# Nanobody mutations at the sheet face and strand edge of a bacterial YlxP-like protein

The site on this bacterial YlxP-like protein posed a problem of mixed chemistry. Acidic and basic side chains lay among small nonpolar patches, next to a strand with accessible backbone groups. A binder had to cover the nonpolar surface without leaving nearby polar groups unpaired.

Target sequence: MPVGLIEITMRLFGVKSLKEKRSLVRPILAKLRHDFNCAVIESDAQDSHDVFVLSAVTINTSSIEMGITLDNIFKTVEHESSLPCDVTRREIFS

Starting nanobody (VHH, 114 residues): QVQLQESGGGLVQAGGSLRLSCAASGSVSRINFMGWYRQAPGKQREFVAISSGSGAYYAGSVKGRFTISRDNAKNTVYLQMNSLEPEDTAVYYCNVFQSNSDYWGQGTQVTVSA

All structures and binding outcomes described here were computed, not measured. Residues were numbered sequentially along each chain, without an antibody numbering scheme. Each variant was built on, and compared with, the best design so far (the working design), and all mutations were in the binder.

## CDR1 and CDR2 along the strand edge

The first variant, N32Y/S52Q/Y57V, read as a probable large loss of affinity. In the starting binder, N32 of CDR1 hydrogen-bonded to target D86, while S52 and Y57 of CDR2 flanked target P84 and bonded to the backbones of C85 and L83, respectively. The variant had no reliable pose. Removing these polar anchors together may have unseated the loops.

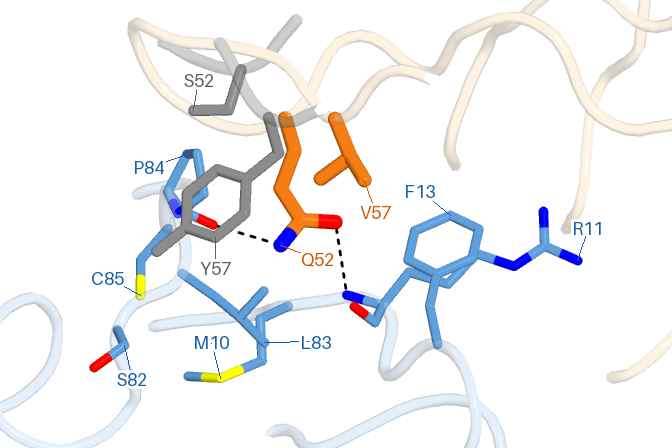
S52Q and Y57V near target L83, P84 and C85, with old side chains gray, new ones orange and target residues blue. Only one of the repeated predictions is pictured each time, with dashes for its possible hydrogen bonds; the text goes by what most predictions agree on, which may be fewer bonds.

The predicted verdict on F33E/S52V/D102Q was greatly reduced binding. Binder F33 had covered target T9, R11 and P84 through D86, and D102 of CDR3 had formed a salt bridge with R11. No dependable placement emerged. Putting a carboxylate near target D86 while neutralizing the partner of R11 was plausibly costly.

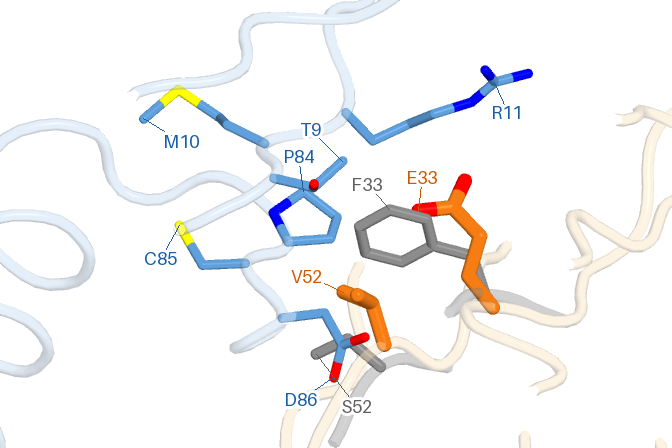
F33E and S52V, laid onto the earlier pose, near target R11, P84 and D86.

Relative to the working design, F33N/S52R/F97L was predicted to weaken the association severely. The mutations replaced the ring over the strand edge, the serine bonded to target C85, and the CDR3 ring against target V51. The model could not place this binder with confidence; a long arginine may have been hard to accommodate beside P84.

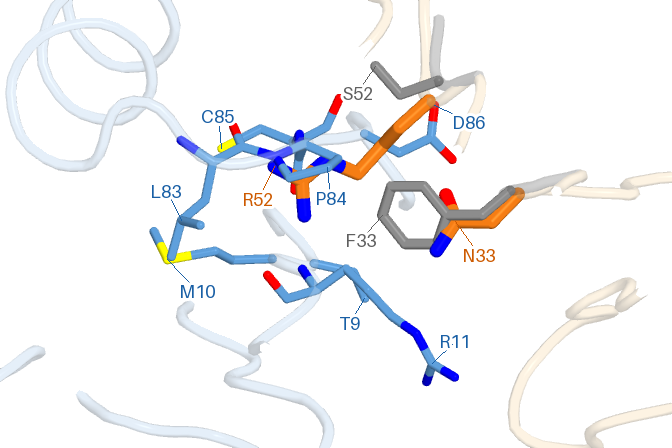
F33N and S52R, laid onto the earlier pose, near target T9, P84 and C85.

For S52T/S54T/G55K, the model indicated improved binding. Binder T52 stayed against target P84, but both threonines gave up the serines' bonds to the C85 backbone, and T54 left F74. K55 formed a salt bridge with target E78, a helix residue that glycine had not reached. Elsewhere, binder N95 bonded to R11 and F97 reached T9. The new charge pair was a plausible contributor, though it was not isolated. This variant became the working design.

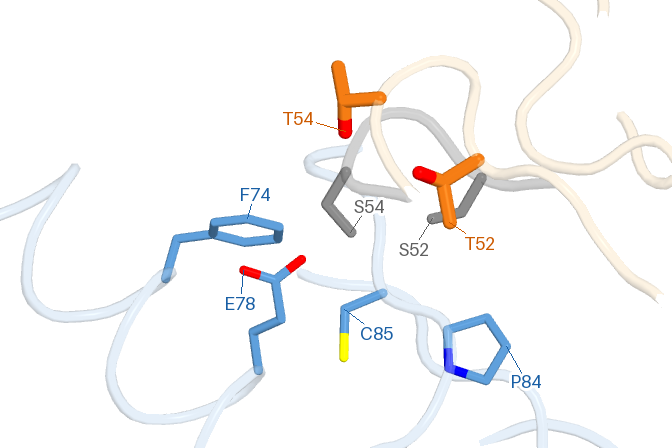
S54T and S52T near target F74, E78, P84 and C85.

F33W/T52I/N95Q probably cost a great deal of affinity. It enlarged binder residues 33 and 52, which both lay against target P84, and lengthened the amide that had bonded to R11. With no trustworthy pose to inspect, crowding was only a possible explanation.

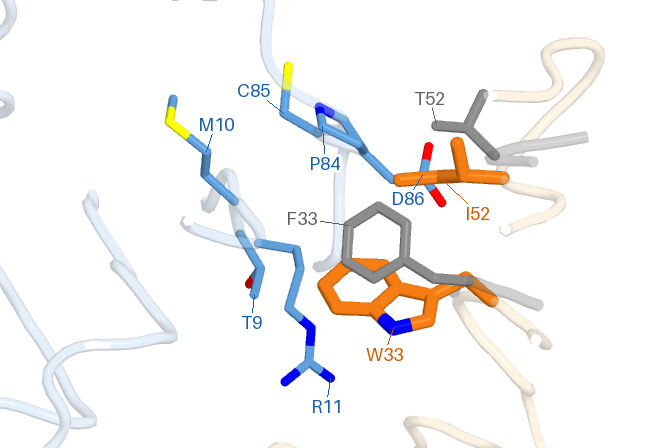
F33W and T52I near target R11, P84, C85 and D86.

## CDR3 and the sheet face

The computed verdict on T52S/K55G/N100V was reduced binding. Binder S52 only grazed target C85 and D86, G55 gave up the E78 salt bridge, and V100 exchanged a hydrogen bond with D44 for nonpolar contact with A45. Binder Y57 moved its hydrogen bond from the L83 backbone to E78, and N95 lost R11. The result was consistent with a useful role for T52 or K55, but the CDR3 mutation confounded it.

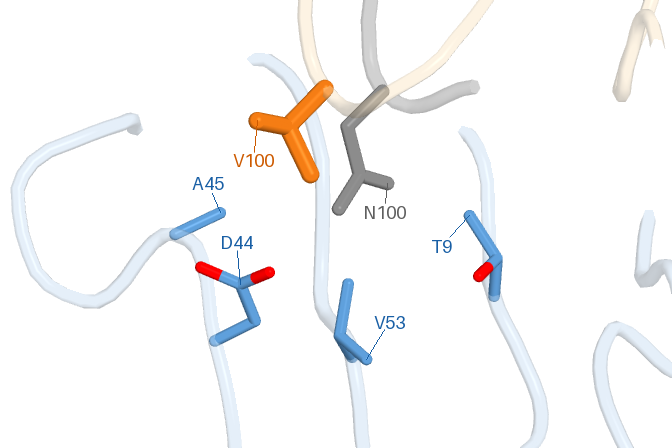
N100V near target D44, A45 and V53.

Compared with the working design, S99R/N100V weakened the predicted association. Binder residue 99 made no lasting contact as either serine or arginine. V100 could not keep the hydrogen bond to target D44 and merely brushed target V53, so a polar contact appeared to have been lost without compensation.

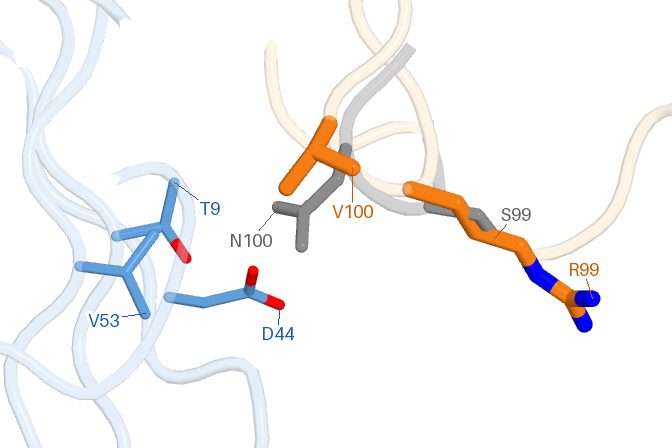
N100V and S99R near target T9, D44 and V53.

Modelling of F33I/S99R gave severely impaired binding. Isoleucine replaced the broad binder ring spanning target T9, R11 and the strand edge, while residue 99 had made no steady contact to begin with. No credible pose was found, so contacts could not establish the cause.

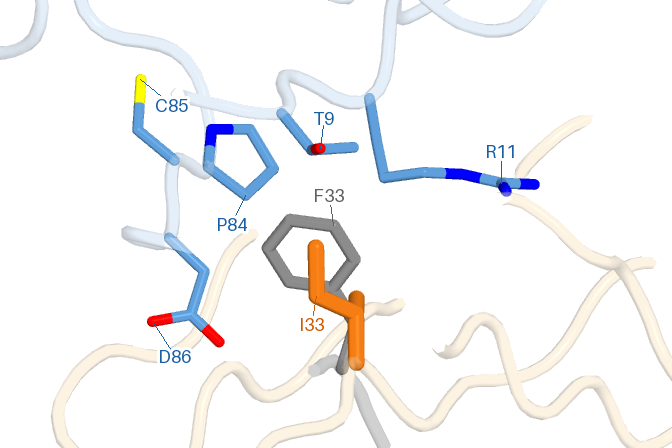
F33I near target T9, R11, P84 and D86.

The reading for R30N/N95W/F97Q was a probable steep fall in affinity. Binder R30 had paired with target D86, N95 had bonded to R11, and F97 had covered T9 and V51. The pose became uncertain. Loss of a charge pair, added bulk beside R11 and a polar amide over V51 could each have contributed.

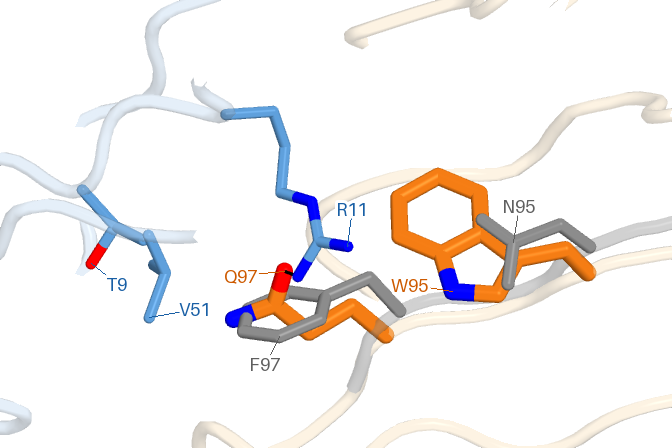
F97Q and N95W near target T9, R11 and V51.

## The strand edge and its neighbouring surfaces

F33I/G53S/F97L was judged by the model to improve binding, and it became the working design. Binder I33 touched only target C85, while L97 kept the contacts with T9 and V51. Binder S53 hydrogen-bonded to target D86 through both backbone and side chain, where glycine had made no steady contact. Binder N32 lost its bond to D86, but T52 reached C85 and D86, and T54 settled against F74. F33I and F97L had each appeared in a much poorer variant, so their effects seemed to depend on accompanying mutations.

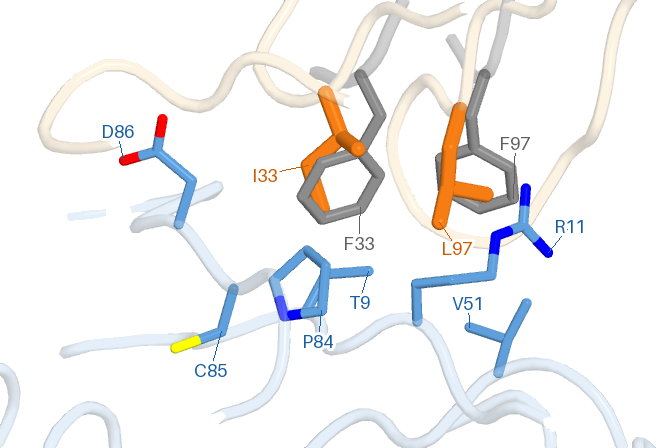
F33I and F97L near target T9, V51 and C85.

Against this working design, T52M/T54I/Y57W was predicted to weaken the association sharply, and the pose shifted. Binder M52 extended to target T9. I54 exchanged contact with F74 and a hydrogen bond to E78 for a backbone bond to D86. W57 lost the L83 backbone bond and slid along P84 through D86, and binder S53 lost a bond to D86. New contacts arose, including binder R30 with target E7, but the larger side chains had apparently pushed CDR2 out of register.

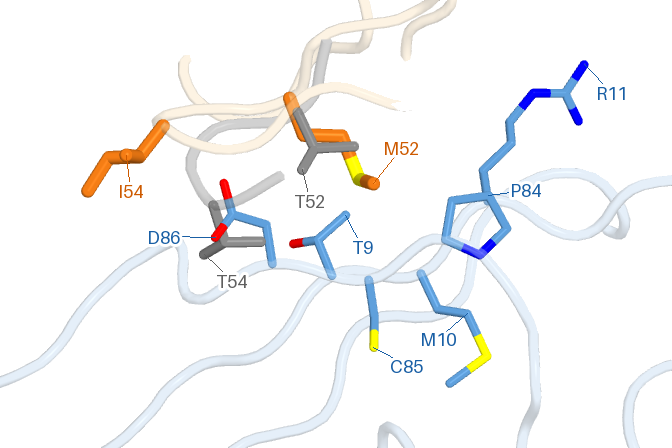
T52M and T54I, with the old binder laid onto the new pose, near target T9, P84 and D86.

When S99R/N100V was introduced into the current background, the model indicated improved binding. Binder R99 now formed salt bridges with target E7 and D44 and a backbone hydrogen bond to T9. V100 rested against D44 in place of the asparagine's hydrogen bond. The same pair had been unfavourable before F33I/G53S/F97L, which suggested that those mutations had let the arginine reach the acidic patch. Both mutations were carried forward.

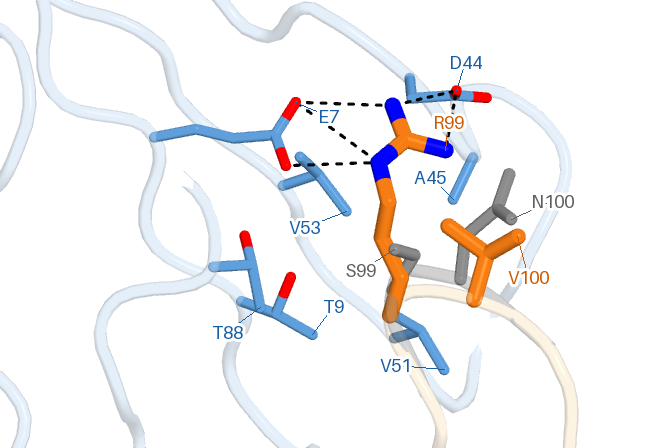
N100V and S99R near target E7, T9 and D44.

S53K/T54Y most likely lowered affinity by a wide margin. Binder K53 formed a salt bridge with target D86 but lost the serine's hydrogen bonds. Y54 touched F74 and D86 without bonding to E78. Binder T52 also withdrew from C85 and D86, and K55 from E78. The added charge pair apparently could not offset the looser fit of CDR2.

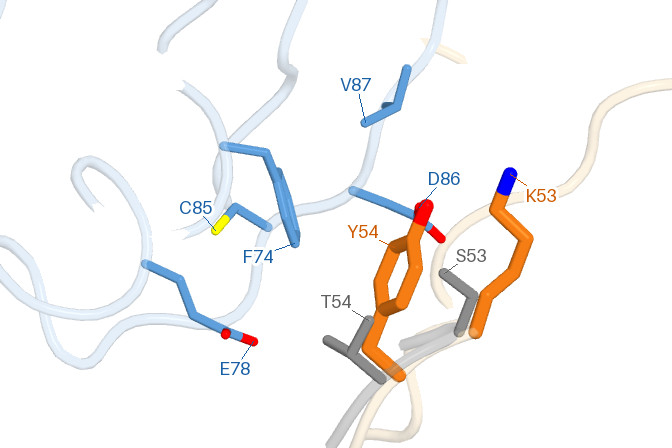
T54Y and S53K near target F74, E78 and D86.

## CDR1 and the surroundings of target P84

For V28T/I31L/I33L, the predicted verdict was improved binding. Binder residues 28 and 31 had no steady target contact before or after. L33 kept target C85 and added P84, while binder T52 lost contact with D86. Leucine, which branches farther from the backbone than isoleucine, may have fitted the proline better, although indirect effects of the other mutations remained possible. This variant became the working design.

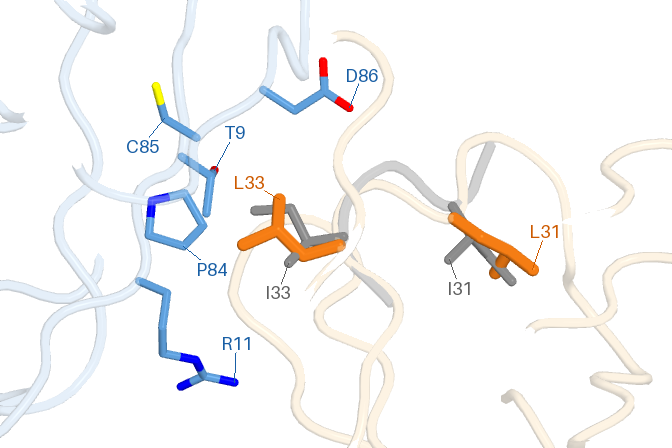
I33L and I31L near target P84, C85 and D86.

Relative to it, R30Q/I50V/N95Y greatly weakened the modelled association. Binder Q30 preserved the bond that R30 by then made to the target T88 backbone. The shorter V50 kept P84 but lost F13, and Y95 both bonded to and lay against R11. Binder L33 shifted from C85 toward R11, and R99 lost its T9 bond and its packing on D44. Extra bulk at 95 may have displaced these neighbours.

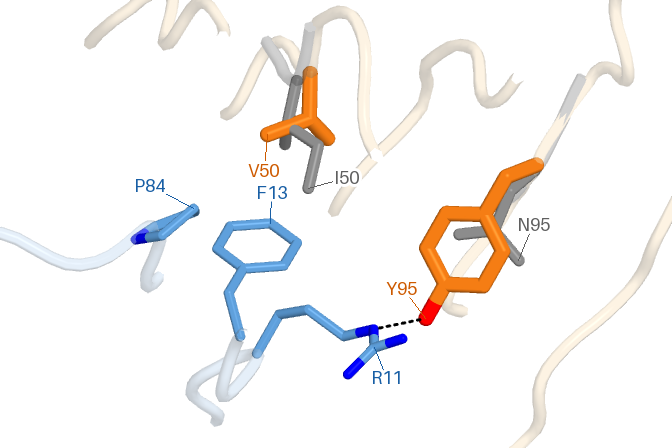
I50V and N95Y near target R11, F13 and P84.

The calculation for L33V/Y57W showed strongly impaired binding. Binder V33 fell short of target P84 and C85, only skimming D86. W57 lay against E78, L83 and P84 but, as in the earlier tryptophan variant, made no bond to the L83 backbone. Lost nonpolar coverage and the missing hydroxyl were both plausible causes.

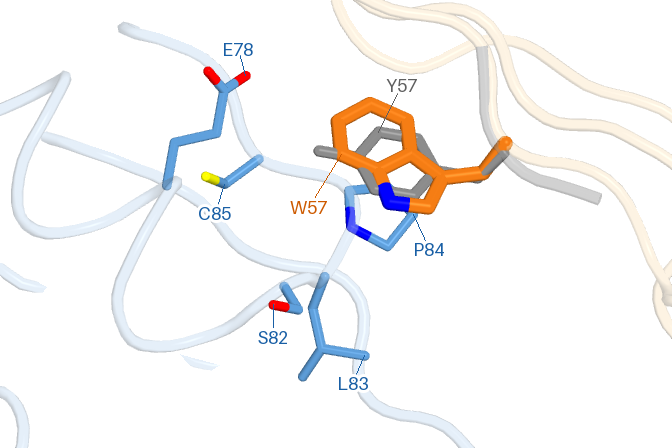
Y57W near target E78, L83 and P84.

L33F/Y57F read as a probable loss of affinity. Binder F33 regained a broad footprint over target T9 and P84 through D86. F57 still covered L83 and P84 but lacked the hydroxyl for the backbone bond. Binder N32 recovered its bond to D86, whereas framework Y37 lost its bond to R11, I50 left F13 and T52 left C85. Broader contact at 33 apparently did not compensate, and the working design was retained.

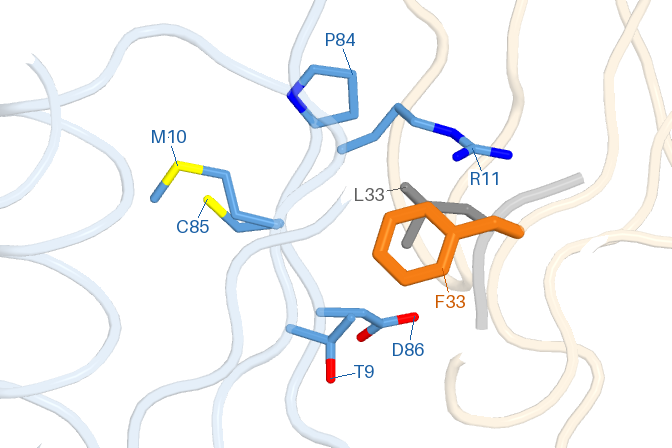
L33F near target T9, P84, C85 and D86.

## What this target wanted from a binder

The best design overall came from the V28T/I31L/I33L variant. It had a confidently modelled interface and was predicted to bind far better than the start, from which it differed by V28T, I31L, F33L, S52T, G53S, S54T, G55K, F97L, S99R and N100V.

Final sequence: QVQLQESGGGLVQAGGSLRLSCAASGSTSRLNLMGWYRQAPGKQREFVAISTSTKAYYAGSVKGRFTISRDNAKNTVYLQMNSLEPEDTAVYYCNVLQRVSDYWGQGTQVTVSA

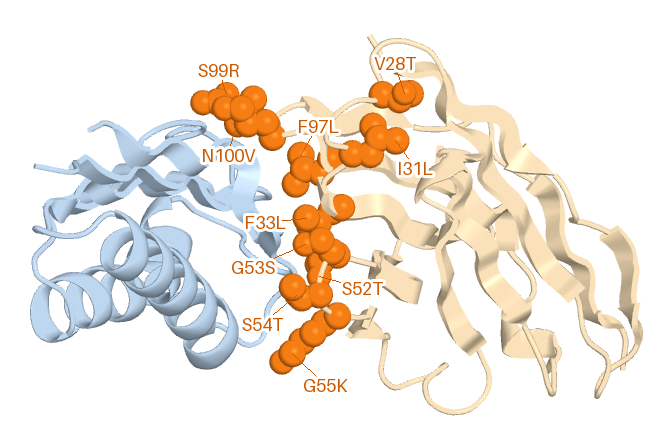
The final complex, with the target pale blue, the binder pale orange and side chains that differ from the start as orange spheres.

The predictions favoured a close, moderately sized fit along target L83 through D86. Binder L33 and T52 covered P84 and C85, a small polar S53 bonded to D86, and Y57 supplied both a ring for P84 and a hydroxyl for the L83 backbone. T54 and K55 met the target helix at F74 and E78, while R30 and N32 reached T88.

On the sheet face, the predictions favoured nonpolar cover, from binder L97 over target T9 and V51 and from F47 and I50 against F13. Target R11 was paired with the acidic D102 and the polar N95 and Y37. Binder R99 suited target E7 and D44, but only in a background that let it reach them.

The predictions disfavoured variants with long or bulky residues at binder positions 52 to 54, any replacement of Y57 or N95 that was tried, and polar residues, valine or tryptophan at 33. Because mutations always came in groups, these preferences were inferences about combinations, and their effect on real binding remained unknown.